Designing a minibinder against a Psychroserpens nuclear transport factor 2 family protein

The target is a nuclear transport factor 2 family protein from Psychroserpens, possibly a single domain of it.

Target sequence: MTRTSIAKRYLKYLELGAMERIVDLFSETGTVSSPLYGNQPANTFYASLQNDTNSSKLELKGIFDDHQSNKLALHFNYHWVLKTEATVNFDVVDIISFNKELKIDHLQIIYDTVVSRQLINNT

The starting binder, 68 residues long: SLSDEEILELIRILEEAFEVLERLVYAVQRNGGDSPEGKKILNEIFDEMSKVLDAIDALEAIYAAQNQ

Computed backbone of the complex, before any changes:
Amino acid sequence: MTRTSIAKRYLKYLELGAMERIVDLFSETGTVSSPLYGNQPANTFYASLQNDTNSSKLELKGIFDDHQSNKLALHFNYHWVLKTEATVNFDVVDIISFNKELKIDHLQIIYDTVVSRQLINNT
Amino acid sequence: SLSDEEILELIRILEEAFEVLERLVYAVQRNGGDSPEGKKILNEIFDEMSKVLDAIDALEAIYAAQNQ
């Protein structure tokens, strides 16, 4: 299994809402940081995402594996439908850091928060 | 030994199997996926999906090794 294949598997699980399978890709101490939710343990973050999400549609735009570090950038469009039925389209970059056992230790989510904050605040 | 074309055809077949499993996931989610029975069925489908992805990964590794 390669870092690229793990990143692709992550996206498939994210689109399916298979959040426990996503958490299995992380180390036991793995964390996620995001503009809206800050830094959280991976199990907490993906449980919250599951609770807020009606559906997800993703379009992979690029995978950029830095062969000289433990990091990979994953670029995709995310069409997020919330349980409130509000919809958001994000242009997202995830910076994924792997440990030596090829588990994810950290996933940093990068996107513009202006529209998503407005949608969440109007609930 | 498998040719490059045979490997790519097997990957295509596995990708179609994955798409069938995806449709089953959505169907279960719409029809009682939150029940204990639905959660068990979803977990079994996710297990099969993982096996399909593992097979694709293995075939892609063979293809890459043959074409370096």

The site is a mostly helical patch near the target's N-terminus. It presents the positively charged K8, R9, K12 and R21, the acidic E15, the polar S5, the aromatic Y13 and the nonpolar L16, with M1 and A18 in loops. The binder faces it with helices 1 and 2.

All structures here, and all gains, losses and ties, are computed estimates rather than measurements. Each design is made from, and compared with, the best one so far, called the template.

1. What follows from changing F to Y at position 18, where the binder's helix 1 rests against the target's K12? The edit is predicted to be neutral. Y18 lies against K12 just as F18 does. The ring probably supplies the contact with the lysine's hydrocarbon stem, and the added hydroxyl brings no evident gain. The template keeps F18.

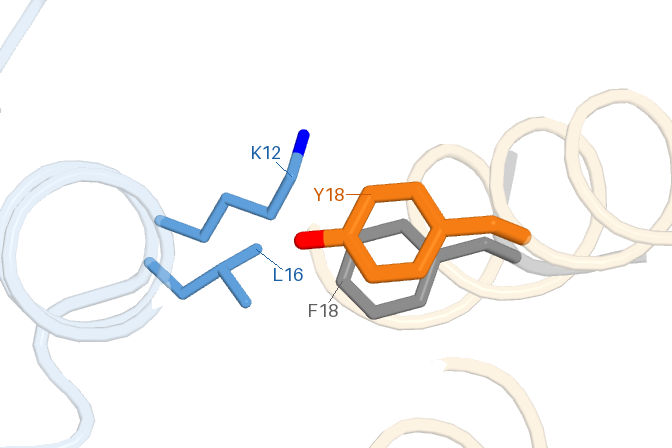
F to Y at position 18 near the target's K12 and L16, with the old side chain gray, the new one orange and target residues blue. Here and below, any dashes link polar atoms that lie close in one sampled model; the text goes by what most predictions agree on, which may be fewer bonds.

2. The binder's L53, on helix 2, nestles against the target's R9 and K12. How does L to I at position 53 fare? It is predicted to be strongly deleterious. The binder can no longer be placed on the target with confidence. Isoleucine has the same size as leucine but branches closer to the backbone, so it may fit these long side chains poorly, and it is also less favorable in a helix. L53 stays.

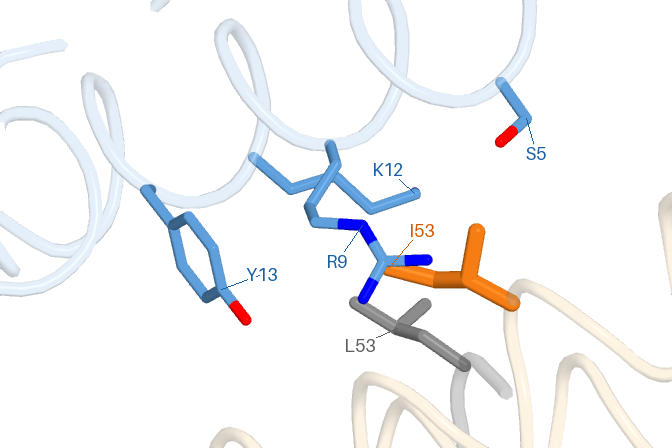
L to I at position 53, with the target's S5, R9, K12 and Y13.

3. On helix 1, the binder's Y26 leans on the target's L16. What does Y to I at position 26 do? The edit is predicted to be deleterious, and Y26 is retained. I26 makes no lasting contact with the target. Although isoleucine is nonpolar, it seems too short to reach the leucine that the ring covers.

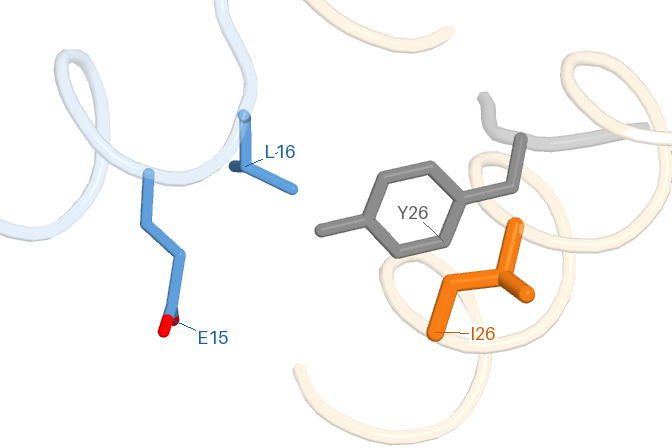
Y to I at position 26, with the target's E15 and L16.

4. The binder's E44, on helix 2, has no persistent contact with the target. What is the effect of E to S at position 44? It is predicted to be beneficial, and this design becomes the template. S44 does not engage the target either, so the contacts leave the gain unexplained.

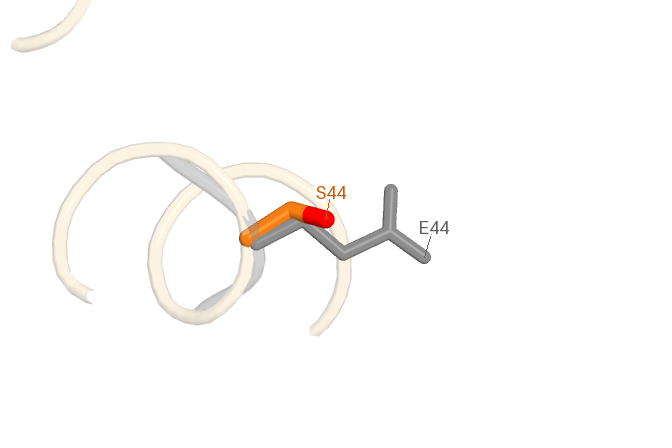
E to S at position 44, with no target residue close enough to be drawn.

5. How does the binder respond to Y to F at position 26, which removes the hydroxyl from the ring touching the target's L16? This edit is predicted to be neutral. F26 maintains the contact with L16. Taken with the isoleucine result, this suggests that the ring's reach and flat surface matter while the hydroxyl is dispensable. The template still carries Y26.

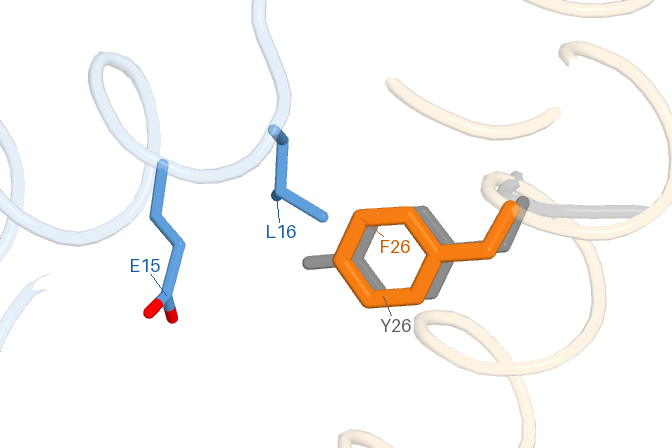
Y to F at position 26, with the target's E15 and L16.

6. The binder's D54, on helix 2, forms a salt bridge with the target's R9. What happens with D to N at position 54? The change is predicted to be deleterious. N54 still hydrogen-bonds to R9, but the charge pairing is gone. Because the two side chains are nearly identical in shape, the negative charge is the likely source of aspartate's advantage. D54 remains.

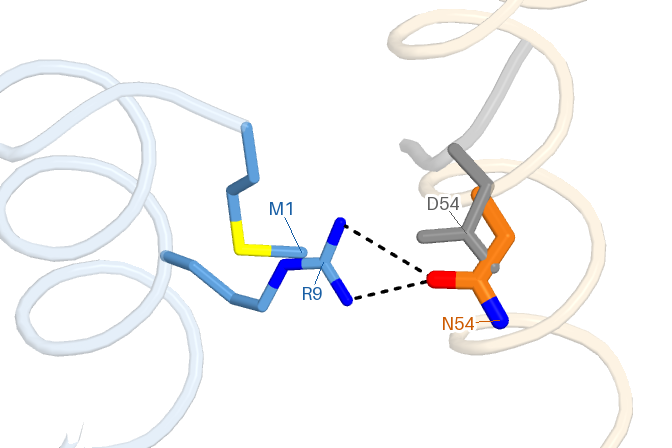
D to N at position 54, with the target's M1 and R9.

7. What comes of F to V at position 46, where helix 2 of the binder sets a ring against the target's A18 and R21? The edit is predicted to be highly deleterious and is dropped. The model finds no reliable binding arrangement. Valine, short and branched, probably cannot span the surface that phenylalanine covers between the loop alanine and the arginine.

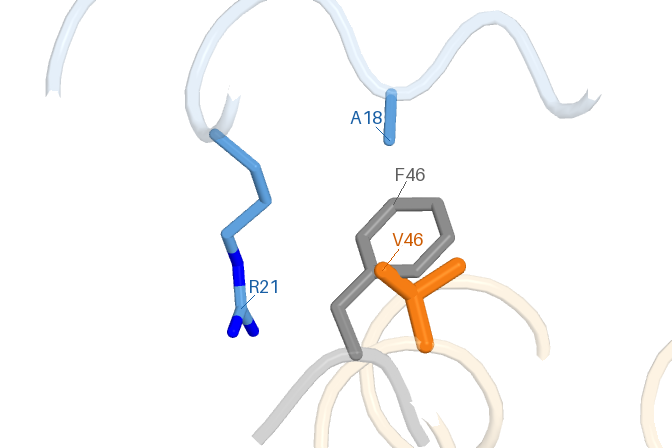
F to V at position 46, with the target's A18 and R21.

8. This design combines Y to F at position 26, F to M at position 46 and D to R at position 47. In the template, Y26 touches the target's L16, F46 meets A18 and R21, and D47 forms a salt bridge with R21. What is their joint effect? It is predicted to be strongly deleterious, and the template stands. The binder's placement becomes uncertain. Since F26 alone is neutral, suspicion falls on the other edits: M46 removes a ring, and R47 puts a positive charge beside the target's R21. Their shares cannot be separated.

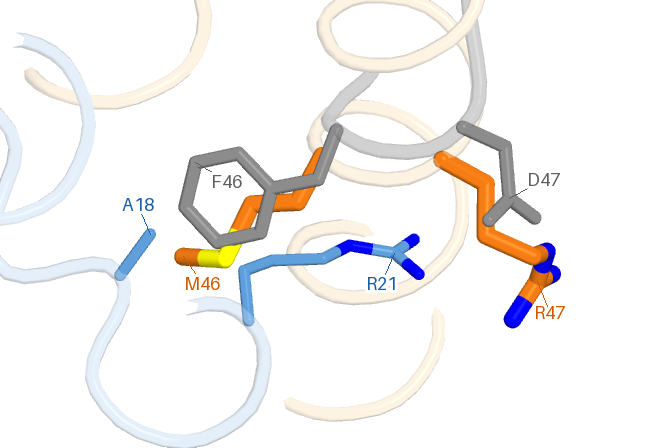
F to M at position 46 and D to R at position 47, with the target's A18 and R21.

9. How does L to F at position 53 compare with the leucine that lies against the target's R9 and K12? The edit is predicted to be beneficial and enters the template. F53 keeps those contacts and also reaches the target's Y13. Elsewhere, the binder's E22 gains a salt bridge with K12 and its D57 a hydrogen bond to S5, while its S50 loses a hydrogen bond to Y13. A broad ring plausibly fills the space among the arginine, lysine and tyrosine better than either leucine or isoleucine.

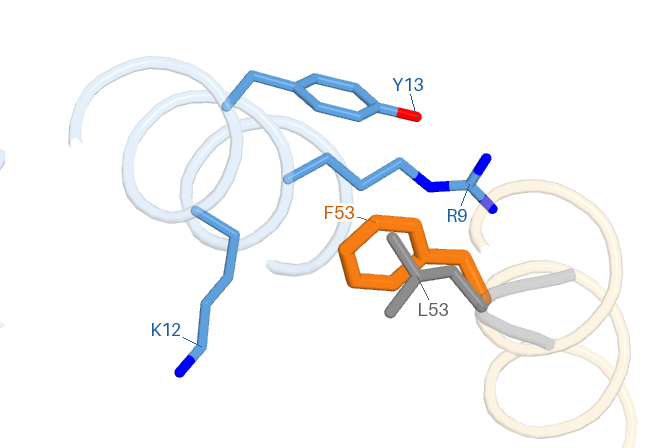
L to F at position 53, with the target's R9, K12 and Y13.

10. The binder's S50 now only grazes the target's R9 and Y13, F53 sits against R9, K12 and Y13, and D54 pairs with R9. What results from S to W at position 50, F to Q at position 53 and D to E at position 54? Together they are predicted to be deleterious, and none is kept. W50 contacts R9, K12 and Y13 and hydrogen-bonds to Y13, E54 preserves the salt bridge, and Q53 disengages. The binder gains contacts elsewhere, including a salt bridge from its K39 to the target's E20, but loses N43's backbone hydrogen bond to R21 and D57's links to S5 and R9. Tryptophan may take over the space left by F53 at the cost of shifting the binder, though no edit is isolated.

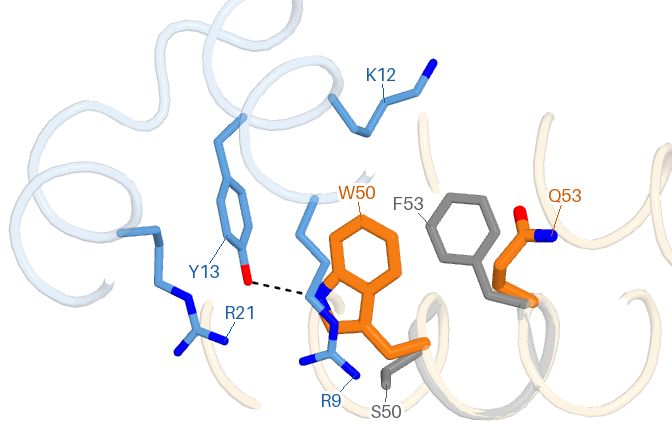
S to W at position 50 and F to Q at position 53, with the target's R9, K12, Y13 and R21 and the old binder laid onto the new pose.

11. The binder's D57, on helix 2, hydrogen-bonds to the target's S5 and forms a salt bridge with R9. What about D to G at position 57? This is predicted to be severely deleterious, so D57 stays. G57 holds on to neither partner. Losing the carboxylate probably frees this end of the interface, and glycine's flexibility may also loosen the helix.

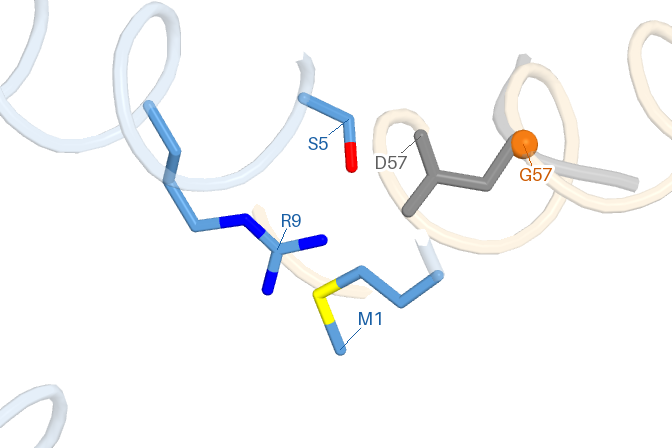
D to G at position 57, with the target's M1, S5 and R9.

12. What does S to D at position 50 do, given that the binder's serine just brushes the target's R9 and Y13? The edit is predicted to be neutral, leaving S50 in the template. D50 nevertheless forms hydrogen bonds with Y13, including through backbone, and a salt bridge with R21. The cost of stripping water from a carboxylate may offset these bonds; added contacts need not improve a design.

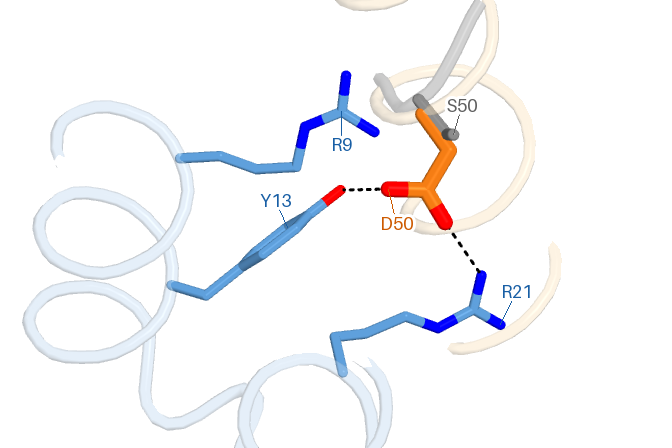
S to D at position 50, with the target's R9, Y13 and R21.

13. Here the edits are E to A at position 22, K to R at position 40 and S to A at position 50. The binder's E22 pairs with the target's K12 but lies near the like-charged E15, K40 has no regular partner on the target, and S50 skims R9 and Y13. How does the combination fare? It is predicted to be beneficial, and all three edits join the template. A22 lightly touches L16, R40 stays unengaged, and A50 skims the same residues as the serine. Relief of repulsion from E15 and alanine's preference for helices could both help, but no single edit can be credited.

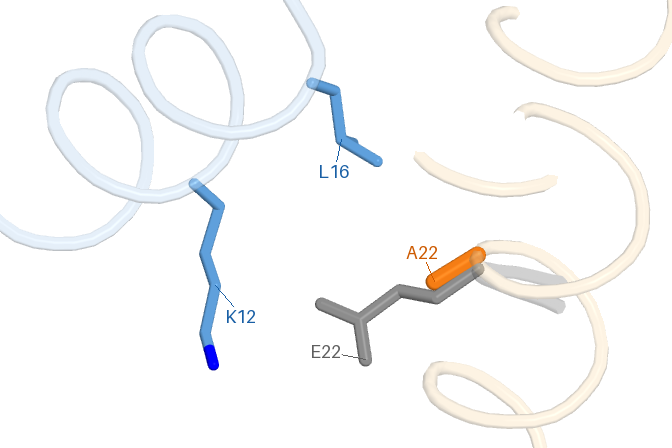
E to A at position 22, with the target's K12 and L16.

14. What is the outcome of Y to D at position 26, where the binder's ring covers the target's L16? The design is set aside, as the edit is predicted to be deleterious. D26 loses touch with the target. A short, charged side chain is a poor partner for leucine, and the target's nearby E15 may repel it. This agrees with the earlier sign that reach and nonpolar surface count here.

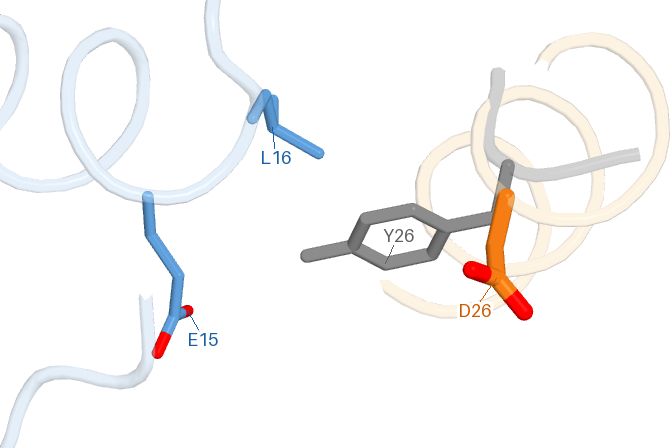
Y to D at position 26, with the target's E15 and L16.

15. The binder's Y26 contacts the target's L16, F46 contacts A18 and R21, and F53 contacts R9, K12 and Y13. What happens with Y to H at position 26, F to Y at position 46 and F to H at position 53? The set is predicted to be strongly deleterious and is not carried forward. H26 scarcely meets L16, Y46 keeps the old contacts, and H53 retains only R9. The smaller, more polar histidine rings are plausible causes, although a penalty from Y46 cannot be excluded.

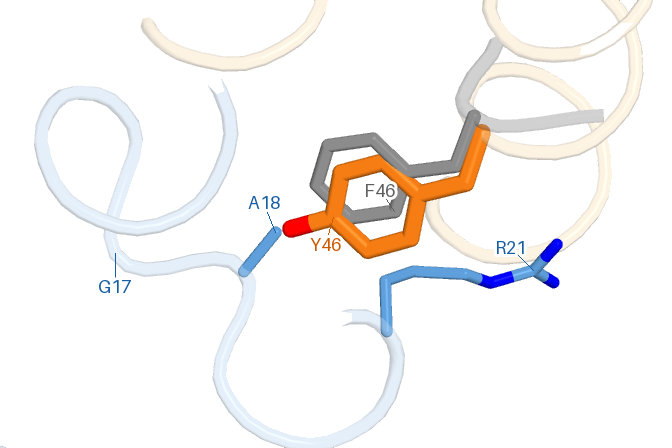
F to Y at position 46, with the target's G17, A18 and R21.

16. The binder's A27 has no stable target contact, Q29 hydrogen-bonds to the backbone of the target's L16, and N43 hydrogen-bonds to R21, including through backbone. What follows from A to E at position 27, Q to A at position 29 and N to R at position 43? These edits are predicted to be highly deleterious, and the template is unchanged. Neither E27 nor A29 engages the target, and R43 keeps only the backbone bond to R21. Lost hydrogen bonds and a positive charge near R21 may both contribute.

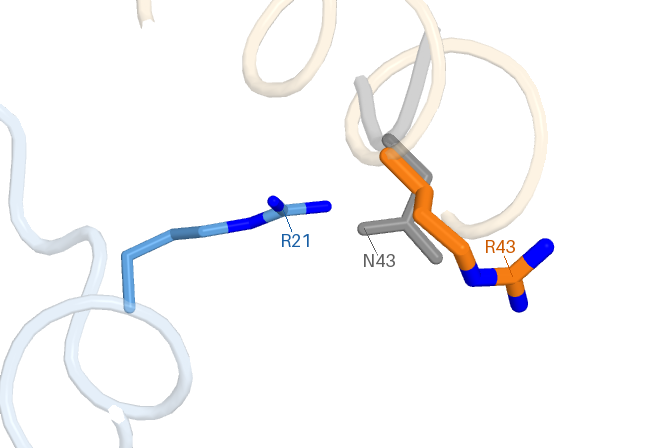
N to R at position 43, with the target's R21.

The best design overall is design 13: SLSDEEILELIRILEEAFEVLARLVYAVQRNGGDSPEGKRILNSIFDEMAKVFDAIDALEAIYAAQNQ

It carries E to A at position 22, K to R at position 40, E to S at position 44, S to A at position 50 and L to F at position 53. It is predicted to be far better than the start, with a confidently modelled interface in which the binder's E19 forms a salt bridge with the target's K12.

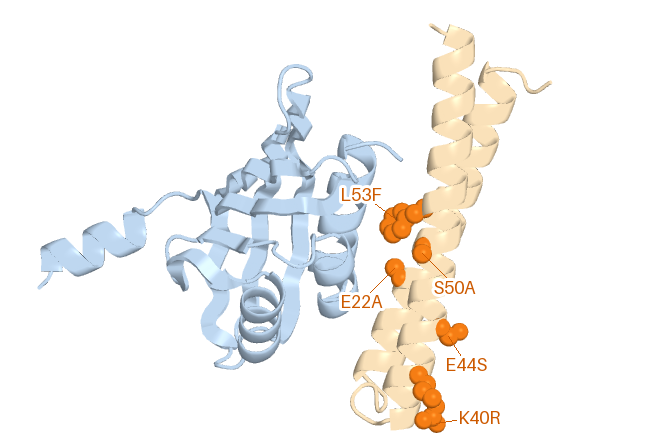
The whole final complex, with the target pale blue, the binder pale orange and side chains that differ from the start as orange spheres.

For this target, the predictions favor aromatic rings supported by acidic side chains. The binder does best with phenylalanine at 53, against the target's R9, K12 and Y13, and at 46, against A18 and R21. Either phenylalanine or tyrosine serves at 18, against K12, and at 26, which joins the binder's V25 and M49 around L16. Negative charge is favored at 54 and 57, facing R9. The binder's D47 and N43, which hold R21, and Q29, which bonds to L16's backbone, look worth keeping, though they are changed only alongside other edits. Small residues suffice at 22 and 50, and serine is preferred to glutamate at 44 for reasons that remain unclear.

The predictions argue against isoleucine at 26 or 53, valine at 46, aspartate at 26 and removing the acids that face R9. More tentatively, they discourage histidine or glutamine in place of the contact rings, and arginine near the target's R21.